Student: The target is an archaeal adenylate kinase: MGTIIVTGVPGVGKTTVVERAAEELGLEVVVYGTEMLEVAKKRGLVDHRDEMRHLDTETQREIQTAAAESIAAKGRVIVDTHGFIQTPEGYLPGIPKWVAERIEPETVVLVEADPEAIAARRADDETRERDEEAADEIDEHQGFNRHAASAVATLTGATVAVVENADGQVDEAVADFVNTVE

The starting design is a 70-residue minibinder: SSKEFKEYLKIVMKIIKDFYKKNGIKMSEEDFLQLYDFAADLVDEFMFLGMSLKELIEELFKLLERFKKR

Co-folded model of the target and the binder:
Amino acid sequence: MGTIIVTGVPGVGKTTVVERAAEELGLEVVVYGTEMLEVAKKRGLVDHRDEMRHLDTETQREIQTAAAESIAAKGRVIVDTHGFIQTPEGYLPGIPKWVAERIEPETVVLVEADPEAIAARRADDETRERDEEAADEIDEHQGFNRHAASAVATLTGATVAVVENADGQVDEAVADFVNTVE
Amino acid sequence: SSKEFKEYLKIVMKIIKDFYKKNGIKMSEEDFLQLYDFAADLVDEFMFLGMSLKELIEELFKLLERFKKR
């Protein structure tokens, strides 16, 4: 009986699925970024979240590790985090080796949807050509998240599950999530 | 923990609702769900990357302007 990591690209509808599934399962949801801030404050490393991204790499890794340890101590929870975050400098991993090894998840759940559907939900593009470009970027991001989940699975023995959140089918996505982790 | 996340999400959703009201735009149940998930995505990124509140608000208004055009 172990921790469930959940991730999905922006616009996939992850939060609604996770909140409803957690309520049905009776599980706490831990937002990883919030846990990192709490640990950083407790250790006196920051007073405000704005300071977090200015910390050196060694301190950021210390915070990531401590947050993962805190999560592992909670028993079975859902951890809402990022597989990869898209930034101007590239894709930033949200579940690096030192996080994955400390959490030791039972399962990594990827919430996915058709890239063109996600692009439409985001209202990113006012033209058809821009919709295709946005969908290509979303497809790439979902691919990176699958790579992150596979890496976590290899490091920890976790299973990987994909839950599709198609337009108008959030109830089915919630049921799929619940069935996957029961 | 998710307490701080939920508090910021509540704040962001209030800003969204006030924007719709100020602009006379009706919010359907479907619109609400999409905006709720987008608001959650923004707050999640804000917390994970340590983005400033100013940056969060700027991104939020970009999203709202796109929805207003629809």

How does it sit?

Tutor: Every structure and binding effect here is inferred by computation, not observed. The binder's second helix supplies most of the interface. Its Asp37, Phe38 and Asp41 lie along the target's glycine-rich loop, while Phe48 nestles among target Tyr32, Met36, His82 and Ile85. From the flanking helices, binder Glu4 and Arg66 form salt bridges with target Arg49 and Asp124, respectively.

Student: What comes of changing the binder's serine 1 to histidine and phenylalanine 46 to glutamine?

Tutor: Predicted binding is far weaker. Ser1's backbone hydrogen-bonds to target Glu35, and Phe46 rests against target Arg49. Losing that aromatic face may matter, but the variant has no reliable placement to inspect.

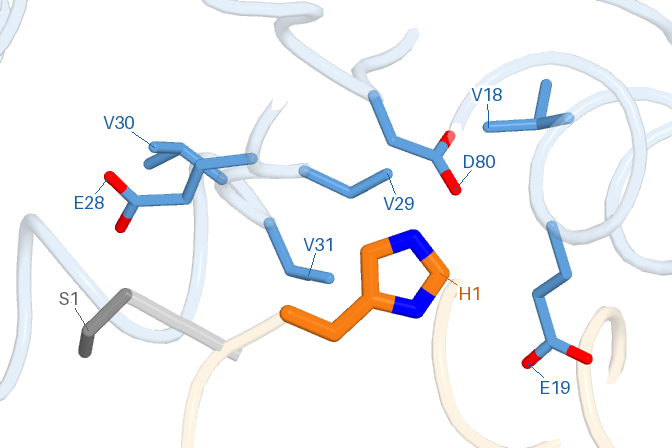
Serine 1 to histidine, overlaid on the earlier pose, with the old side chain gray, the new orange, and target residues including Val29 and Val31 blue. Only one of the repeated predictions is pictured each time, with dashes for its possible hydrogen bonds; the text counts only contacts that most of the models share.

Student: And tyrosine 36 to methionine, alanine 40 to glutamate and methionine 47 to leucine?

Tutor: This design scores far below the parent sequence, meaning the best so far. There, Tyr36 hydrogen-bonds to target Glu19, Ala40 meets target Thr15, and Met47 touches target Thr34 and Arg49. The new arrangement is uncertain, though glutamate could crowd alanine's space.

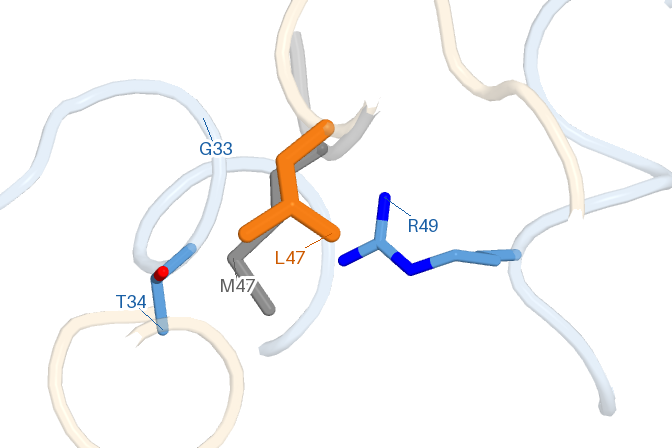
Methionine 47 to leucine, overlaid on the earlier pose near target Thr34 and Arg49.

Student: What about tyrosine 36 to arginine with alanine 40 to asparagine?

Tutor: It is a much poorer predicted binder, with no dependable pose. Arginine could in principle pair with target Glu19, so perhaps the ring at 36 or the small size at 40 matters more.

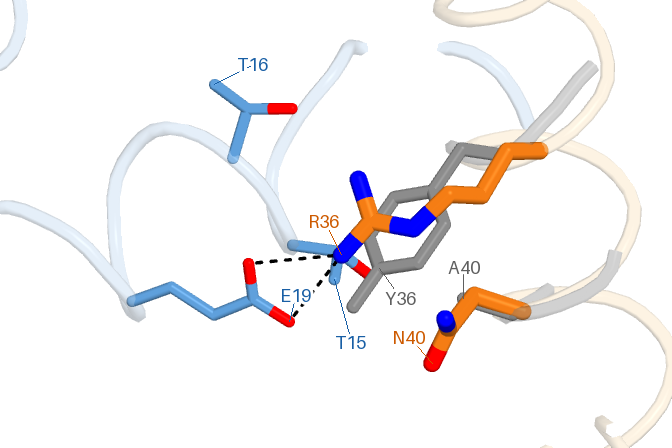
Tyrosine 36 to arginine and alanine 40 to asparagine, beside target Thr15 and Glu19.

Student: Glycine 50 to tryptophan and serine 52 to tyrosine?

Tutor: The pair underperforms badly in silico. Both original loop residues only graze the target around Asp50. Bulky rings might clash or distort the turn, but no trustworthy complex emerges.

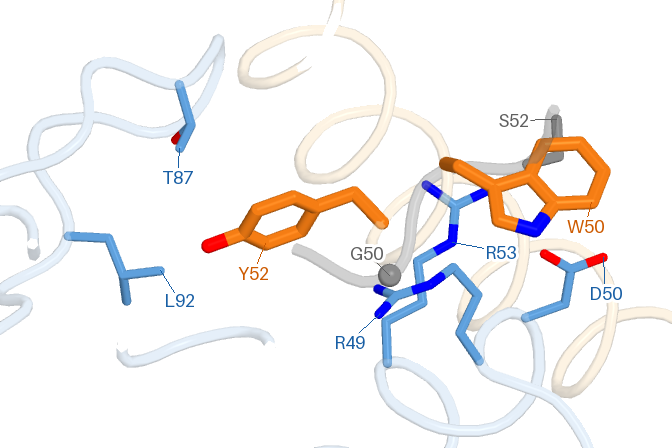
Glycine 50 to tryptophan and serine 52 to tyrosine, overlaid on the earlier pose near target Asp50 and Arg53.

Student: How about serine 2 to tyrosine and arginine 66 to glutamine?

Tutor: Predicted binding is weaker. Tyr2 trades a hydrogen bond to target Val29's backbone for one to Glu19 and adds packing. Neutral Gln66 loses the salt bridge to target Asp124, which may outweigh that gain.

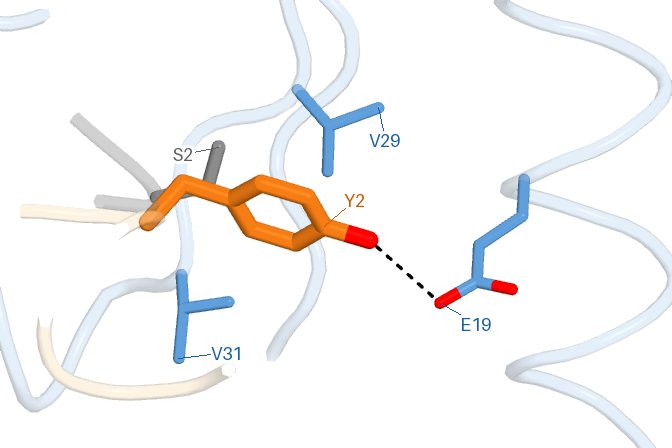
Serine 2 to tyrosine, beside target Glu19, Val29 and Val31.

Student: Aspartate 37 to serine, phenylalanine 38 to arginine and glycine 50 to serine?

Tutor: By the model, this is far less likely to bind, and its position is unresolved. The parent's Asp37 hydrogen-bonds to target Thr16, while Phe38 lies against target Arg121 and Arg122, which might repel another arginine.

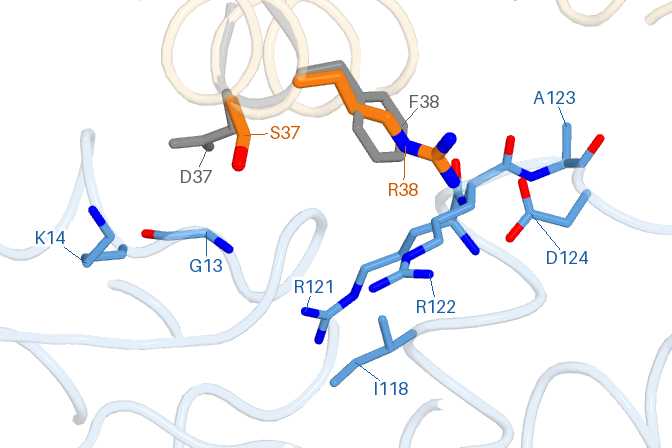
Aspartate 37 to serine and phenylalanine 38 to arginine, overlaid on the earlier pose near target Gly13 and Arg122.

Student: And serine 2 to asparagine with phenylalanine 38 to tyrosine?

Tutor: This outperforms the start in silico and becomes the parent sequence. Asn2 leans on target Val31 instead of bonding to Val29. Tyr38 keeps target Gly11 and Arg122 and exchanges Arg121 for Pro10, perhaps fitting the loop more closely.

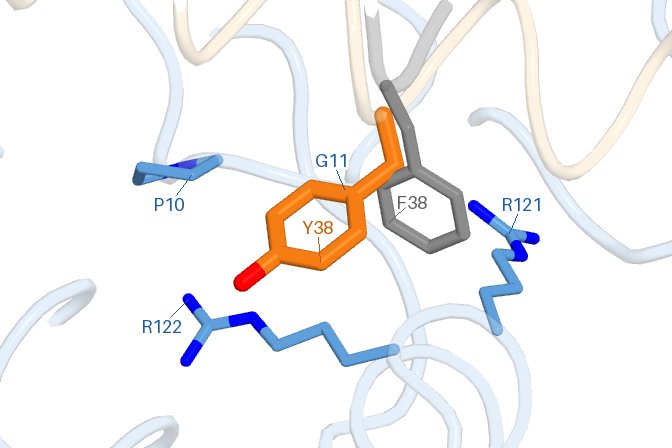
Phenylalanine 38 to tyrosine, beside target Pro10, Gly11 and Arg122.

Student: Phenylalanine 5 to arginine and tyrosine 8 to aspartate?

Tutor: Predicted binding is stronger, and both substitutions carry forward. Where Tyr8 only brushes target Arg49, Asp8 forms a salt bridge, a plausible source of the gain. Arg5 retains target Val31 and meets Thr34 instead of Thr15.

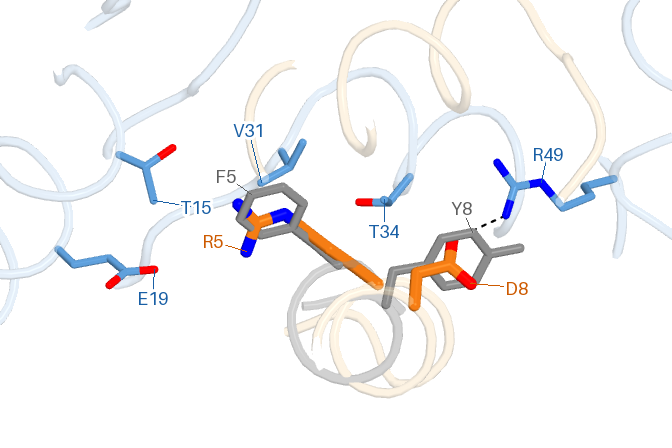
Phenylalanine 5 to arginine and tyrosine 8 to aspartate, beside target Val31, Thr34 and Arg49.

Student: What of asparagine 2 to serine, arginine 5 to tyrosine and tyrosine 38 to phenylalanine?

Tutor: That scores far below the parent sequence. Tyr5 preserves arginine's packing, but Ser2 loses the hydrogen bond to target Thr34's backbone and Phe38 makes no lasting contact, so the reversions may be responsible.

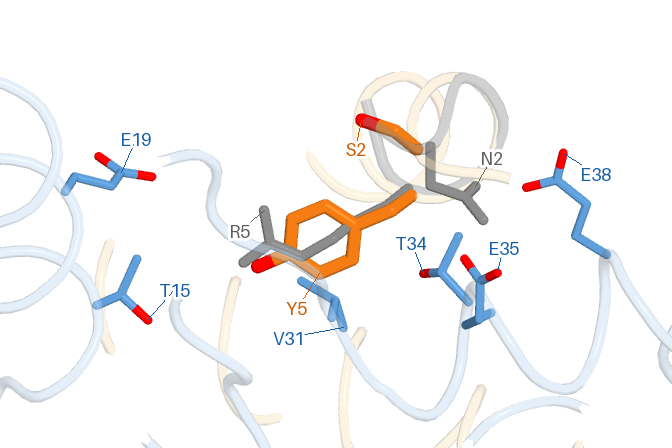
Arginine 5 to tyrosine and asparagine 2 to serine, beside target Val31 and Thr34.

Student: Glutamine 34 to asparagine and aspartate 37 to asparagine?

Tutor: Predicted binding is essentially unchanged, so the parent sequence stays. Asn34 still touches target Arg121. Asn37 keeps the bonds to target Thr16 and adds one to Thr15's backbone, while the binder's first helix loses contacts with target Thr34.

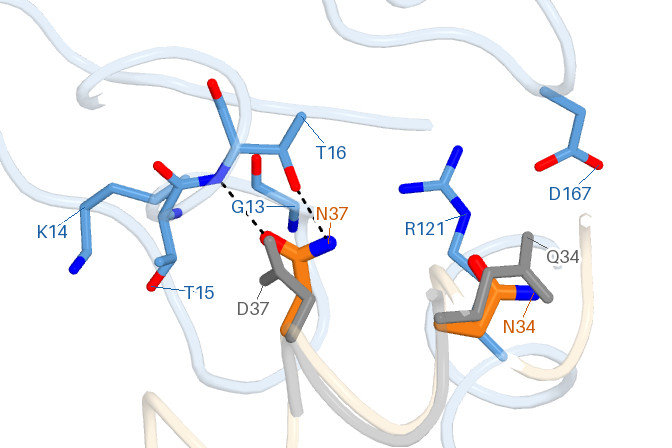
Aspartate 37 to asparagine and glutamine 34 to asparagine, beside target Thr15, Thr16 and Arg121.

Student: Suppose we change glutamine 34, aspartate 37 and methionine 51 each to glutamate?

Tutor: The result is a poorer predicted binder. Glu37 adds contact with target Thr15 and Glu51 pairs with target Arg53. However, Glu34 slips from target Arg121 and binder Arg66 loses its hydrogen bonds to the target backbone, possibly the greater cost.

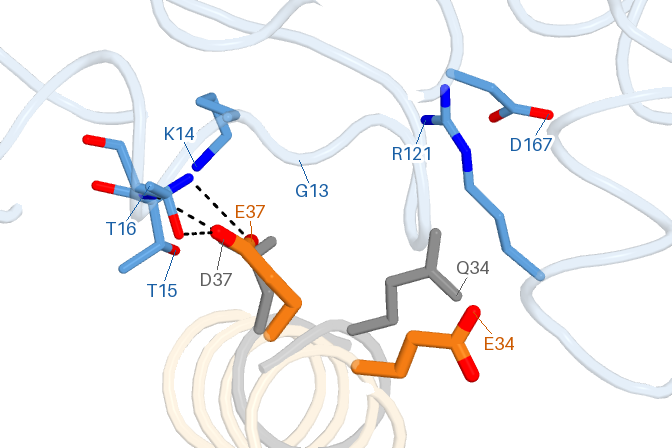
Aspartate 37 to glutamate and glutamine 34 to glutamate, beside target Thr15, Thr16 and Arg121.

Student: Tyrosine 38 to glutamate and serine 52 to threonine?

Tutor: This design underperforms in silico. Thr52 gains packing against target Asp50, but Glu38 keeps only target Arg122, abandoning Pro10 and Gly11. A complementary charge seems a poor replacement for the ring.

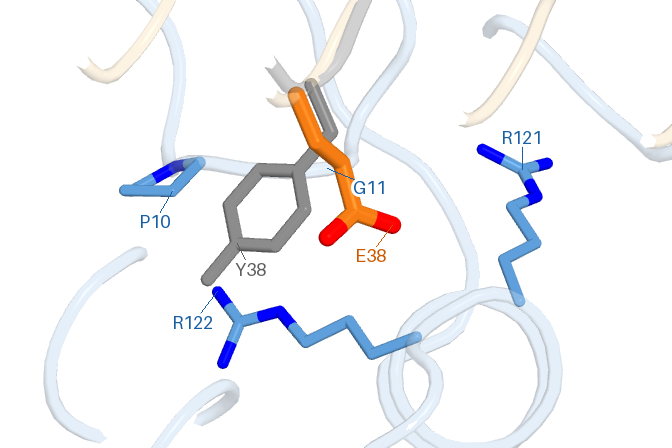
Tyrosine 38 to glutamate, beside target Pro10, Gly11 and Arg122.

Student: And aspartate 44 to leucine, glutamate 45 to asparagine and serine 52 to aspartate?

Tutor: Binding becomes far less likely, by the model, and no convincing pose appears. Removing Asp44 might ease repulsion from target Asp80, but leucine would enter polar surroundings. Glu45's contact with target Ile85 is also at risk, and Asp52 could repel target Asp50.

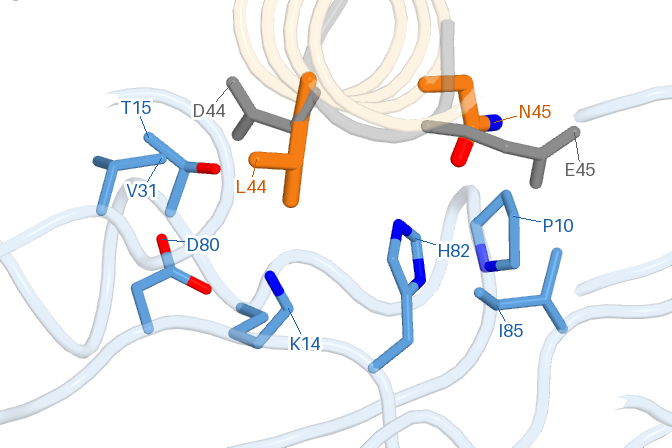
Aspartate 44 to leucine and glutamate 45 to asparagine, beside target Lys14, Asp80 and Ile85.

Student: Glutamine 34 to arginine with phenylalanine 48 to valine?

Tutor: Predicted binding is much weaker. Arg34 gains a hydrogen bond to target Arg121's backbone, but Val48 reaches only Ile85 in the target pocket that phenylalanine fills. Valine is probably too small.

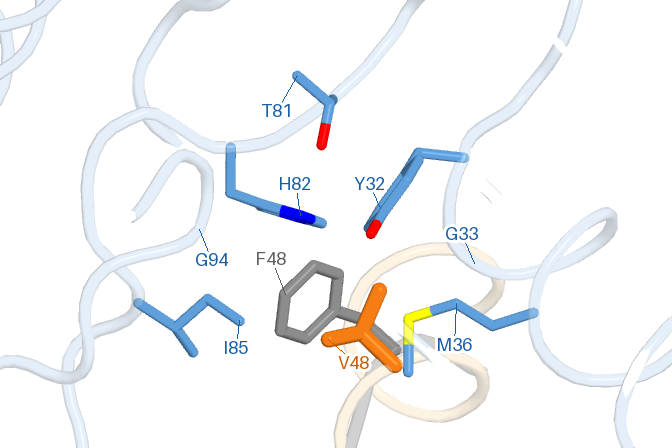
Phenylalanine 48 to valine, among target Tyr32, Met36, His82 and Ile85.

Student: What about aspartate 37 to asparagine, methionine 47 to isoleucine and phenylalanine 67 to isoleucine?

Tutor: This is a better predicted binder and the new parent sequence. Asn37 again bonds to target Thr15's backbone, and binder Leu33 gains target Thr16 and Val170. Ile47 keeps target Leu37 and Arg49 but loses Gly33 and Thr34, while Ile67 hardly reaches the target. Since Asn37 also appears in the design that ties, the contacts don't single out a cause.

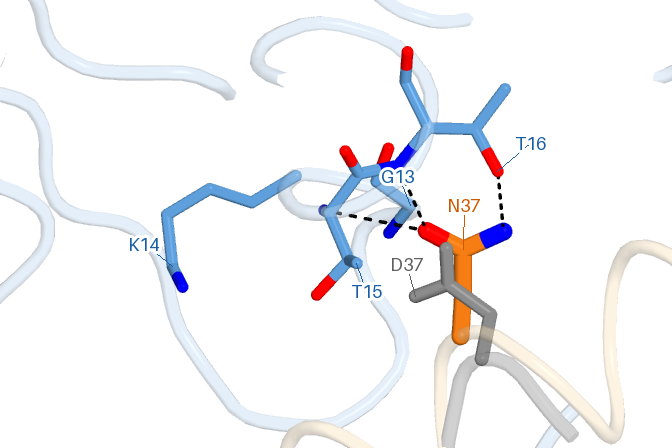
Aspartate 37 to asparagine, beside target Gly13, Thr15 and Thr16.

Student: Asparagine 2 to aspartate and arginine 66 to alanine?

Tutor: It scores below the parent sequence. Position 2 only skims target Thr34 either way. Ala66 gives up the salt bridge to target Asp124 and the bonds to the Arg122 and Ala123 backbone, the likelier explanation.

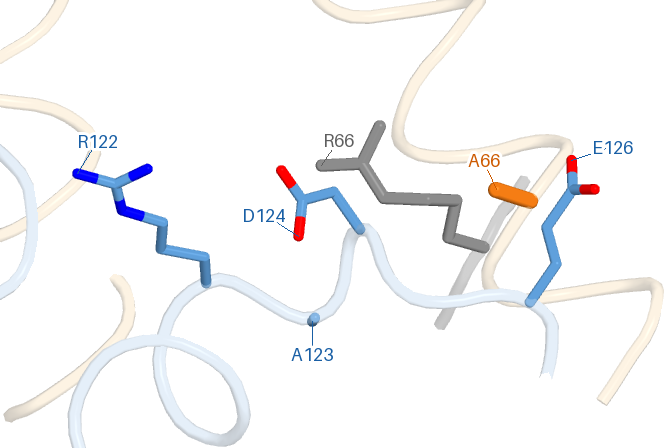
Arginine 66 to alanine, beside target Arg122, Ala123 and Asp124.

Student: Which design is best overall?

Tutor: The one carrying Asn2, Arg5, Asp8, Asn37, Tyr38, Ile47 and Ile67: SNKERKEDLKIVMKIIKDFYKKNGIKMSEEDFLQLYNYAADLVDEFIFLGMSLKELIEELFKLLERIKKR

It is a far better predicted binder than the start, with a confidently modelled interface.

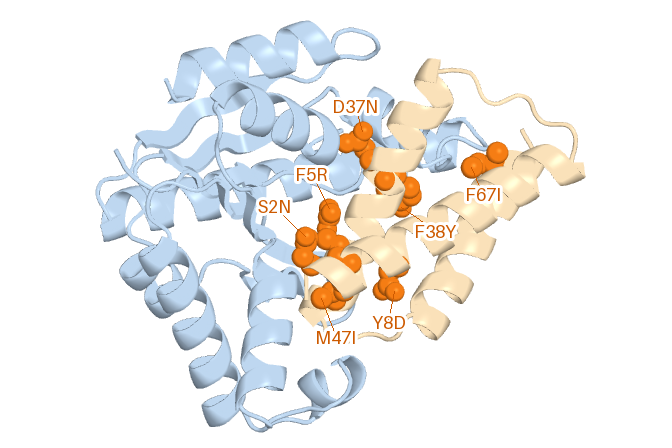
The final complex, with the target pale blue, the binder pale orange and substituted side chains as orange spheres.

Student: So what does this target want?

Tutor: Substitutions come in groups here, so individual preferences are inferences. The predictions favor a large aromatic at binder position 48, tyrosine at 38 against the glycine-rich loop, and a compact hydrogen-bonding residue at 37 for target Thr15 and Thr16. Around these, they favor complementary charges: acidic residues at 4 and 8 for target Arg49, and arginine at 66 for target Asp124. They also support keeping Tyr36, a small residue at 40, and the acids at 44 and 45. They argue against shrinking 48, placing a charge at 38, neutralizing 66, or loading the loop at 50 and 52 with bulky rings.